The target was the HTH binding protein from Gaiavirus, represented by this sequence: MPQFIDDPRWSTENVSKIMQHNGIHSPADLAKAIPISRATLYRAFGTNWSGRATERLVEAIAVRFRVPSYLLVKESPCSAPQPTKRPESGKRNRSGSRGDR

The starting binder was this nanobody, numbered sequentially along its chain: QVQLVESGGGSVQAGGSLRLSCVASGDTSSISVMGWFRQAPGKEREGVAALFKKFDISYYADSVKGRFTVSLDNAKNTVYLQMNSLKPEDTALYYCAAAPRLDASPLGQEYYDYWGQGTQVTVSA

Co-folded model of the target and the binder:
Amino acid sequence: MPQFIDDPRWSTENVSKIMQHNGIHSPADLAKAIPISRATLYRAFGTNWSGRATERLVEAIAVRFRVPSYLLVKESPCSAPQPTKRPESGKRNRSGSRGDR
Amino acid sequence: QVQLVESGGGSVQAGGSLRLSCVASGDTSSISVMGWFRQAPGKEREGVAALFKKFDISYYADSVKGRFTVSLDNAKNTVYLQMNSLKPEDTALYYCAAAPRLDASPLGQEYYDYWGQGTQVTVSA
Repeated sequence: MPQFIDDPRWSTENVSKIMQHNGIHSPADLAKAIPISRATLYRAFGTNWSGRATERLVEAIAVRFRVPSYLLVKESPCSAPQPTKRPESGKRNRSGSRGDR
Repeated sequence: QVQLVESGGGSVQAGGSLRLSCVASGDTSSISVMGWFRQAPGKEREGVAALFKKFDISYYADSVKGRFTVSLDNAKNTVYLQMNSLKPEDTALYYCAAAPRLDASPLGQEYYDYWGQGTQVTVSA
């Protein structure tokens, strides 16, 4: 999971799709599903799944709905993977416990 | 296991369109992500597009954004790649790929377990 050095923002489109799939229509509904207060969730999301993402909140949502953390936030322009480059080394984010190459 | 079969490749003039299809069979319920990759002669294989099936979330390589669209027909277990405004540099062997899990990069070929045989796309000037 990337460091949140520059207060990454939610991917509003992706978060909205994930929440809709799980029957979550508001931060109030989300508060029923994860152990974070309504007030905290409204500060983080407003009313339209937008705003600032914190590491704690990204992790809580990723674990609860079993999605990769990178789906939930916008990529930083400086750290975005280049489409024309392969991942370096044999390491993969697969079901293995470490990069098993 | 999962088997993937691509079709829809062919030859087209620059500016034209093609639609590729990828039919998945076997244990398709285990697939979370489907991707399209391409390899031109003498170049490394690169990710083109990916679709997270459950959420209908798509990712695209910068070189194809706005021109290519990935979509899914769940009833037919078929993923499509609609390629519009084709350019000669889009000429490549196109592969369909599938992964059972969501990983760090949807356009990284190392994260895909199942691969098709490829379908050729040739774009002439």

All structures and outcomes described here were predicted by computation, and none was checked by experiment.

Trial 1 made the replacements L102N+Y111F in the binder's CDR3 loop, where L102 rested against the target's P68 and Y111 against the target's P87. Predicted binding was about the same, and the starting design remained the incumbent, the best so far. The binder shifted, with N102 hydrogen bonding to the backbone of target R66 and F111 still lying against P87. A polar contact may have compensated for a lost nonpolar one, although the effects of the two replacements could not be separated.

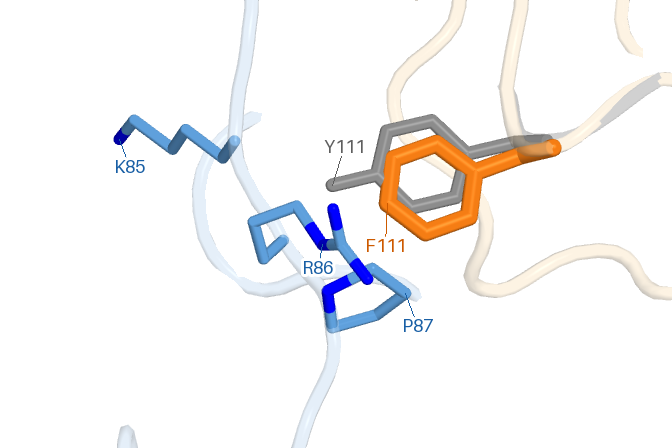
Y111F near target K85, R86 and P87, with the old binder laid onto the new pose; close-ups show the old side chain in gray, the new in orange and target residues in blue. Here and below, any dashes link polar atoms that lie close in one sampled model; only those that persist from model to model count as bonds in the text.

Trial 2 tested F52L+L102Y. In CDR2, F52 lay against the target's Y70 and L71, while L102 in CDR3 met the target's P68. The modelled interaction got weaker, and the pair was dropped. The variant could not be placed reliably on the target, so its contacts were unknown. Removing a broad aromatic face at 52 or adding bulk at 102 could each have spoiled the fit.

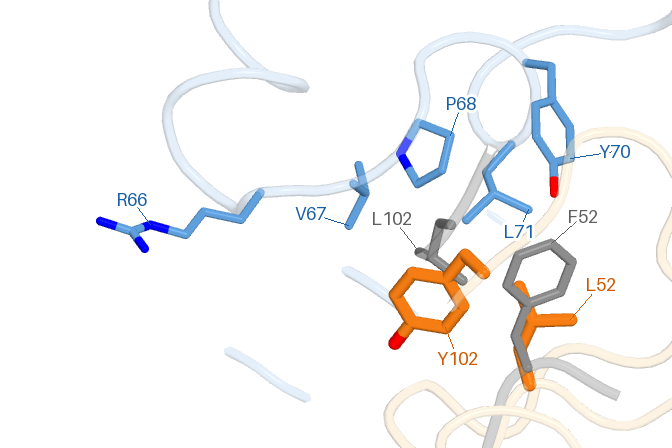
F52L+L102Y with target R66, V67, P68, Y70 and L71.

Trial 3 introduced D103P+A104P into CDR3, where D103 only grazed the target's P68 and A104 only grazed its Y70. Predicted binding was stronger, making this variant the incumbent. In the adjusted pose, the backbone of P103 hydrogen bonded to Y70, while P104 stayed at the edge of that residue. Proline restricts backbone rotation, so the pair may have held the loop in a shape suited to this bond.

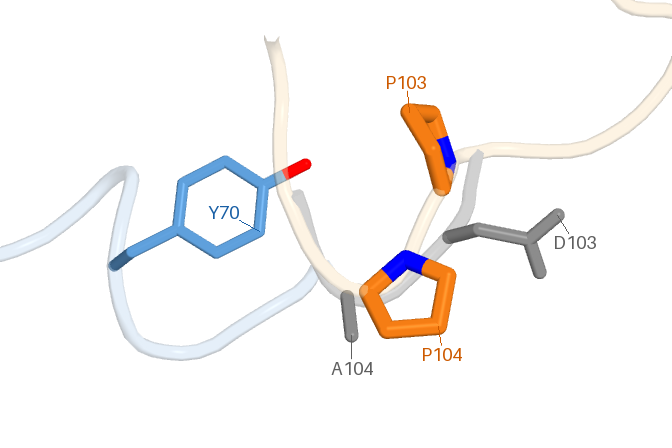
D103P+A104P beside target Y70, with the old binder laid onto the new pose.

Trial 4 applied L102N alone to the proline-bearing loop, replacing the leucine that leaned on target P68. The modelled interaction got stronger, and the replacement was kept. N102 still met P68, and the binder moved so that its I57 gained contact with target L71. A hydrophobic side chain was apparently unnecessary at 102. The contrast with trial 1 could have reflected either the new prolines or the absence of Y111F.

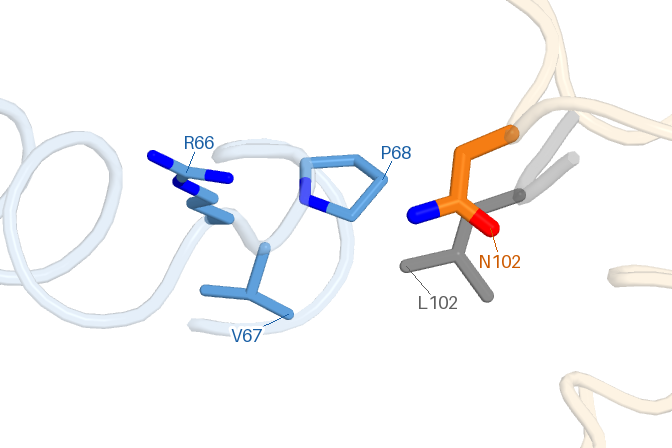
L102N with target R66, V67 and P68.

Trial 5 made P106A, at a CDR3 proline that sat against the target's Y70. Predicted binding hardly changed, so the incumbent kept its proline. A106 also reached Y70, and a shift brought the binder's Y59 against that tyrosine too. A small nonpolar side chain seemed sufficient here, even without proline's ring.

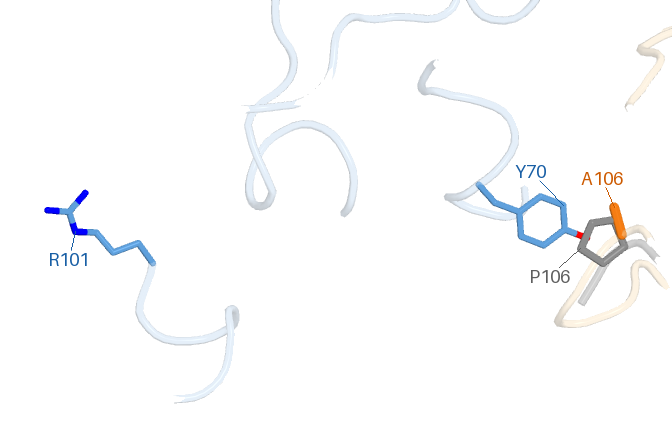
P106A with target Y70 and R101.

Trial 6, F52Y, added a hydroxyl to the CDR2 ring that contacted target Y70 and L71. The result was weaker predicted binding, and F52 stayed. Y52 preserved those contacts and hydrogen bonded to Y70 in an altered pose. An added hydrogen bond need not be a net gain: the cost of taking the hydroxyl out of water, or of moving the binder to accommodate it, may have exceeded the benefit.

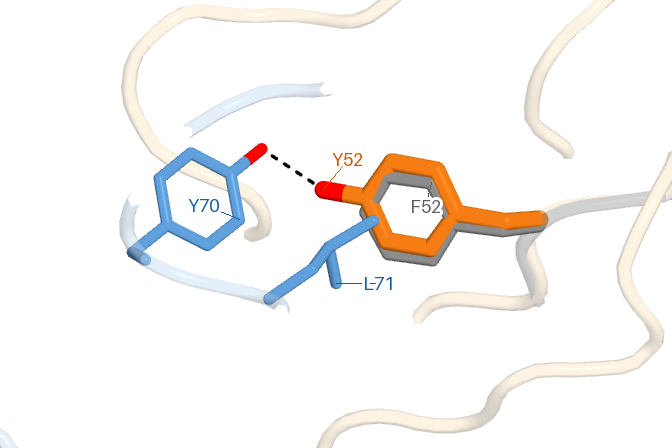
F52Y beside target Y70 and L71, with the old binder laid onto the new pose.

Trial 7 placed P104D in CDR3, where the proline only brushed target Y70. The modelled interaction was essentially unchanged, and the incumbent stood. Although the pose moved, D104 made equally little contact. This suggested that 104 was a peripheral position, able to take a negative charge and not dependent on proline.

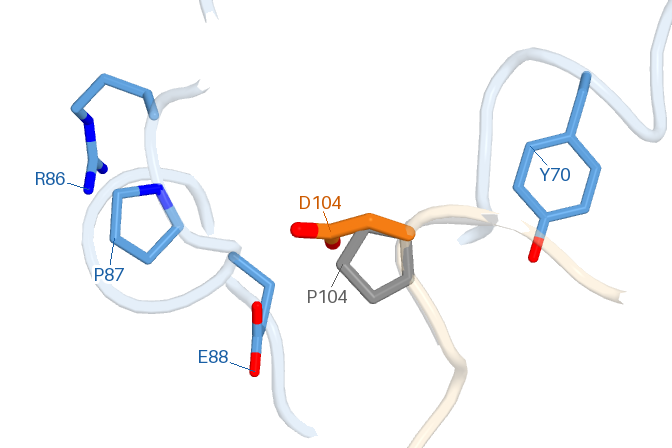
P104D near target Y70, R86, P87 and E88, with the old binder laid onto the new pose.

Trial 8 combined P103R+P106Q in CDR3. Both prolines engaged the target's Y70, P103 through a backbone hydrogen bond and P106 through packing. Predicted binding became much weaker, and neither replacement was retained. R103 merely skimmed target P68 and Y70, and Q106 scarcely reached Y70. The repositioned binder gained a backbone hydrogen bond from its S105 to Y70 and contact between its Y59 and target L71. These apparently could not make up for exchanging compact, rigid residues for long, flexible ones.

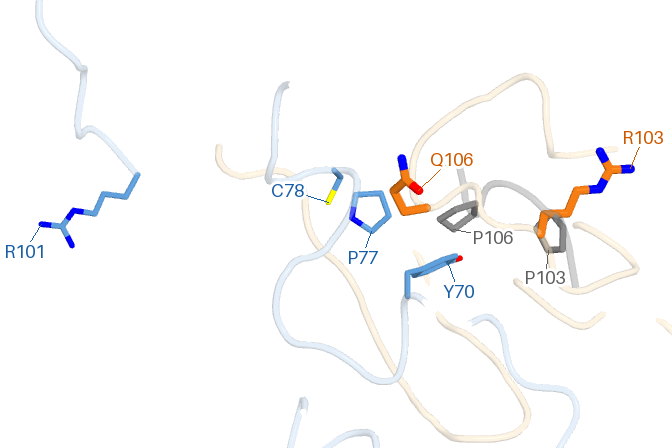
P103R+P106Q with target Y70, P77, C78 and R101.

Trial 9 tested F52Y+P104E, changing the CDR2 ring that met target Y70 and L71 and the CDR3 proline at the fringe of Y70. The modelled interaction got weaker, leaving the incumbent in place. Y52 again added a hydrogen bond to Y70, and E104 remained marginal. With the pose shifted, the binder's Y59 bonded to the backbone of Y70 and touched L71. Trials 6 and 7 made F52Y the likelier cause, though P104E was not tested alone.

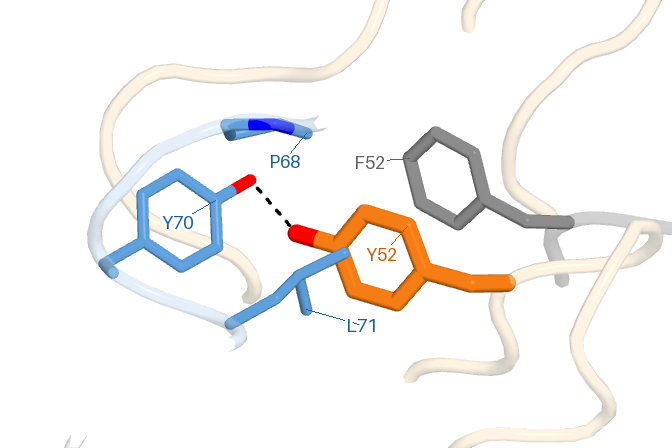
F52Y with target P68, Y70 and L71.

Trial 10 made I57R+P106K. I57 in CDR2 nestled among the target's N14, K17, I18 and L71, and P106 in CDR3 lay against its Y70. Predicted binding was far weaker, and the variant was discarded. No dependable pose emerged from which to read new contacts. Long, positively charged side chains plausibly suited these sites less well than compact nonpolar ones, particularly near the target's K17, but the loss could not be assigned to either replacement.

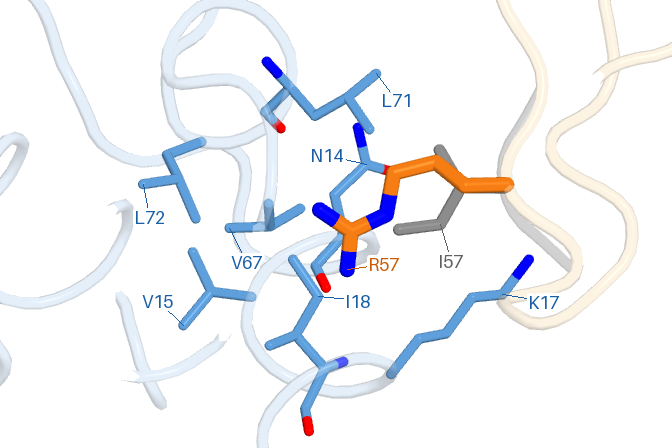
I57R near target N14, V15, K17, I18, V67, L71 and L72, with the variant laid onto the earlier design's pose.

Trial 11 introduced F55Y in CDR2, where the phenylalanine contacted target I18, H21 and V67. The modelled interaction got stronger, and the variant became the incumbent. Y55 kept those contacts, added packing with target F65, and hydrogen bonded to the target's N22 and the backbone of F65. As the binder moved, its K54 lost packing with H21 and its I57 with target K17. Unlike position 52, this site seemed to offer polar partners placed well enough to repay the cost of accommodating a hydroxyl.

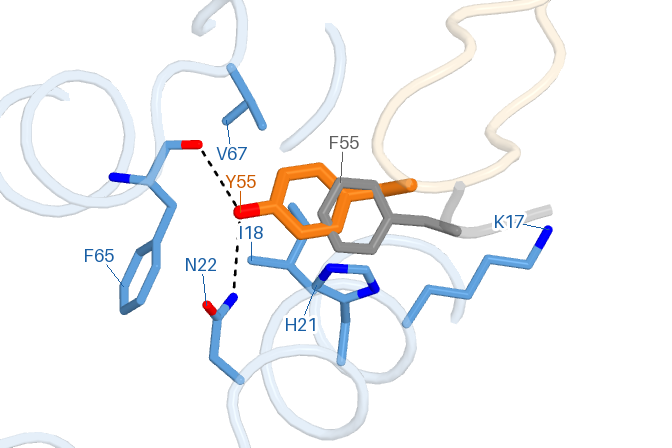
F55Y with target K17, I18, H21, N22, F65 and V67.

Trial 12 tested N102R+S105G in CDR3, where N102 rested on target P68 and S105 lightly touched target Y70. Much weaker predicted binding followed, and the incumbent was retained. R102 lay against the target's R66 and P68 and bonded to the R66 backbone, bringing the arginines' positive charges close together. G105 remained marginal. In the changed pose, binder Y55 lost its packing with target F65, while binder K54 regained target H21. Charge repulsion was a plausible cause, as was a loop loosened by glycine.

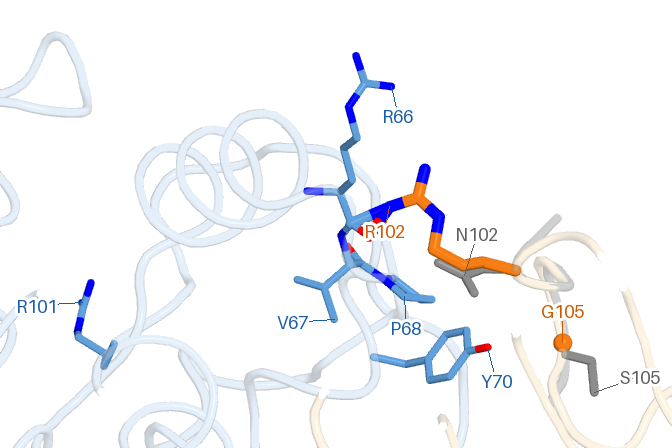
N102R+S105G with target R66, V67, P68, Y70 and R101.

Trial 13 made S32V+M34L in CDR1, at positions with no consistent contact with the target. Predicted binding was stronger, and both replacements entered the incumbent. Neither V32 nor L34 made steady contact either, but the binder's N102 gained a hydrogen bond to the backbone of target R66. Direct contacts at the replaced positions did not explain the result; the pair may have supported the binding loops from within the nanobody.

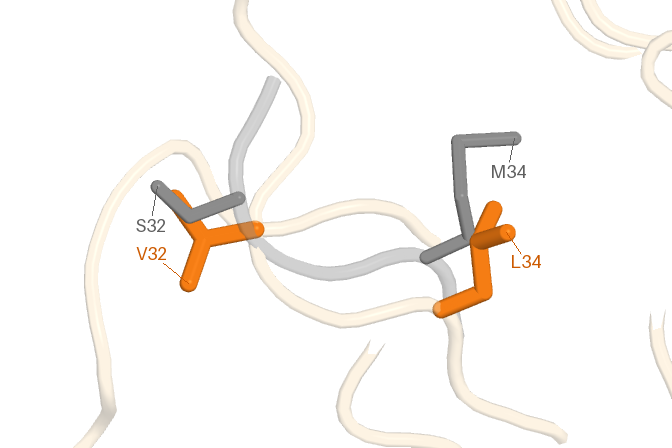
S32V+M34L, with no target residue close enough to be drawn.

Trial 14, P103K, replaced the CDR3 proline whose backbone hydrogen bonded to target Y70. The modelled interaction got much weaker, so P103 stayed. The pose moved, yet K103 made the same backbone bond, which therefore could not alone account for proline's value. Together with trials 3 and 8, this suggested that the loop shape imposed by P103 mattered, although lysine's length or charge might also have hurt.

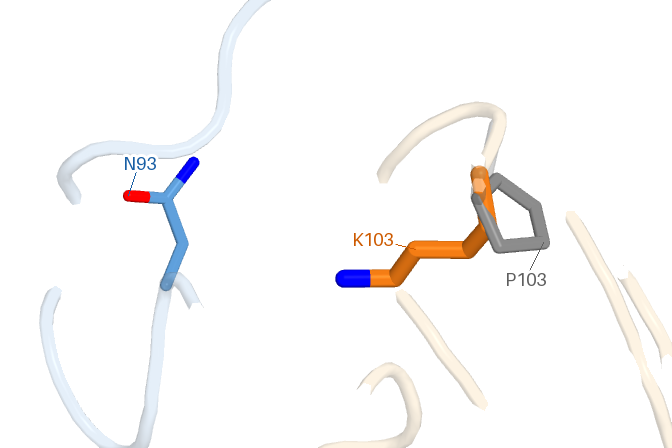
P103K near target N93, with the old binder laid onto the new pose.

Trial 15 repeated P106A in the updated incumbent, where this CDR3 proline still lay against target Y70. Predicted binding stayed about level, and the replacement was not adopted. In a shifted pose, A106 maintained the packing and added a backbone hydrogen bond to Y70. As in trial 5, alanine seemed an adequate substitute, and the extra bond brought no evident advantage.

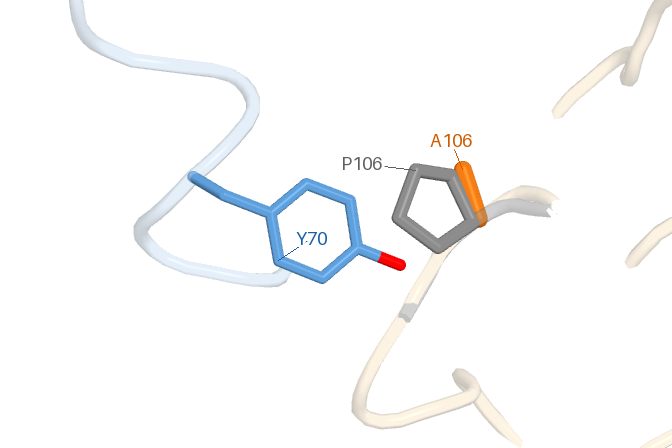
P106A beside target Y70, with the old binder laid onto the new pose.

Trial 16 made the reversion Y55F in CDR2. At this stage Y55 sat against target I18 and H21 and hydrogen bonded to target N22 and the F65 backbone. Predicted binding was weaker, and the tyrosine was kept. F55 contacted target I18, H21 and V67 but could not form those bonds. Elsewhere, binder F52 lost contact with target P68, while binder I57 regained target K17 and binder K65 formed a salt bridge with target E75. The reversal supported the inference that the hydroxyl drove the gain in trial 11.

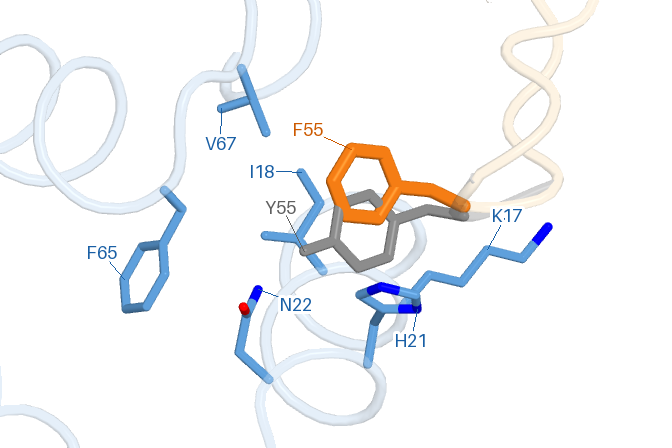
Y55F near target K17, I18, H21, N22, F65 and V67, with the old binder laid onto the new pose.

Trial 17 tested Y59F, at a CDR2 tyrosine that was hydrogen bonded to the target's E75. The modelled interaction got weaker, and the incumbent held. F59 settled against target Y70 and L71 instead, and in the altered pose binder Y55 lost its bond to the backbone of target F65. The link to E75 may have helped orient CDR2 in a way that extra nonpolar contact could not.

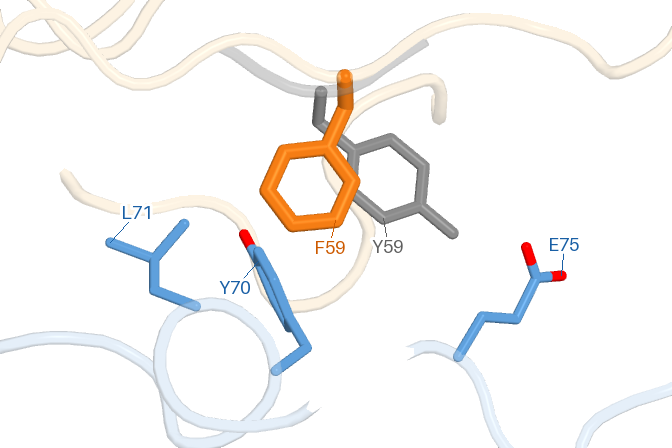
Y59F with target Y70, L71 and E75.

Trial 18 introduced Y55N, replacing the CDR2 tyrosine that lay against target I18 and H21 and bonded to target N22 and the F65 backbone. Predicted binding was far weaker, and the replacement was rejected. N55 retained only the contact with I18. The binder shifted, its K54 bonding to the F65 backbone and its F52 losing target P68. Asparagine, although polar, was probably too short to reach the hydroxyl's partners and too small to replace the ring.

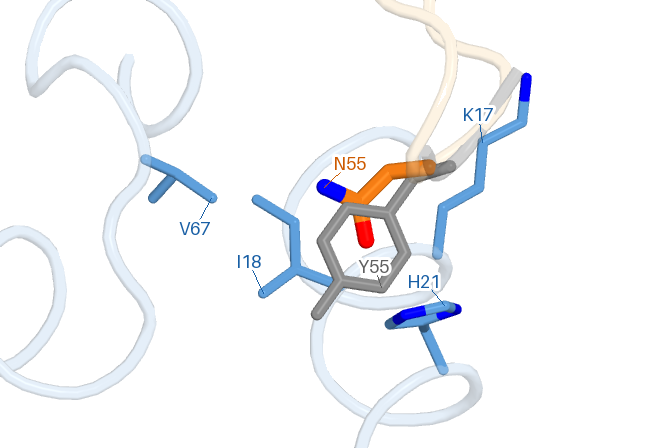
Y55N near target K17, I18, H21 and V67, with the old binder laid onto the new pose.

The best design overall was the incumbent from trial 13, carrying S32V+M34L+F55Y+L102N+D103P+A104P. Its predicted binding was much stronger than that of the starting design, and its interface was modelled with confidence.

Its sequence was: QVQLVESGGGSVQAGGSLRLSCVASGDTSSIVVLGWFRQAPGKEREGVAALFKKYDISYYADSVKGRFTVSLDNAKNTVYLQMNSLKPEDTALYYCAAAPRNPPSPLGQEYYDYWGQGTQVTVSA

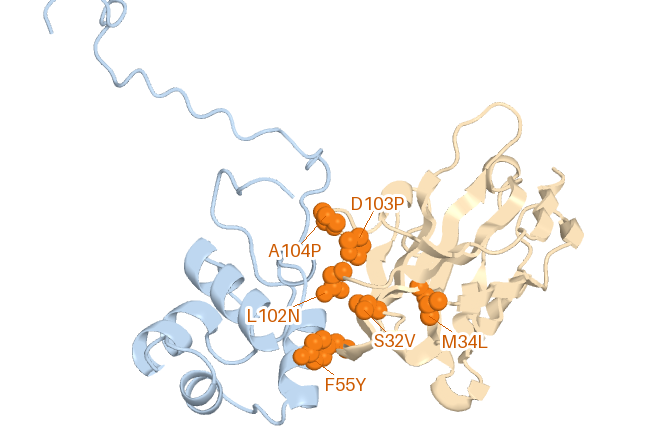
The whole final complex, with the target in pale blue, the binder in pale orange and side chains that differ from the start as orange spheres.

The predictions favored a binder whose CDR2 spanned the target's helical residues from N14 to N22 and its stretch from F65 to E75. Binder position 55 did best with tyrosine, which supplied both a ring for packing and a hydroxyl for target N22 and the F65 backbone. Tyrosine was also preferred at binder position 59, facing target E75, whereas 52 favored phenylalanine against target P68, Y70 and L71. The binder's I57 added nonpolar contact, and its D56 backbone bonded to target K17.

In CDR3, the predictions favored asparagine at 102 beside target R66 and P68, proline at 103, and a compact proline or alanine at 106 against target Y70. Position 104 tolerated aspartate, and the CDR1 pair V32 and L34 seemed to help indirectly. The changes to avoid were adding a hydroxyl at 52, removing one at 55 or 59, and losing the ring at 55. Every variant that put arginine or lysine at 57, 102, 103 or 106 also had much weaker predicted binding, although only P103K tested such a replacement alone.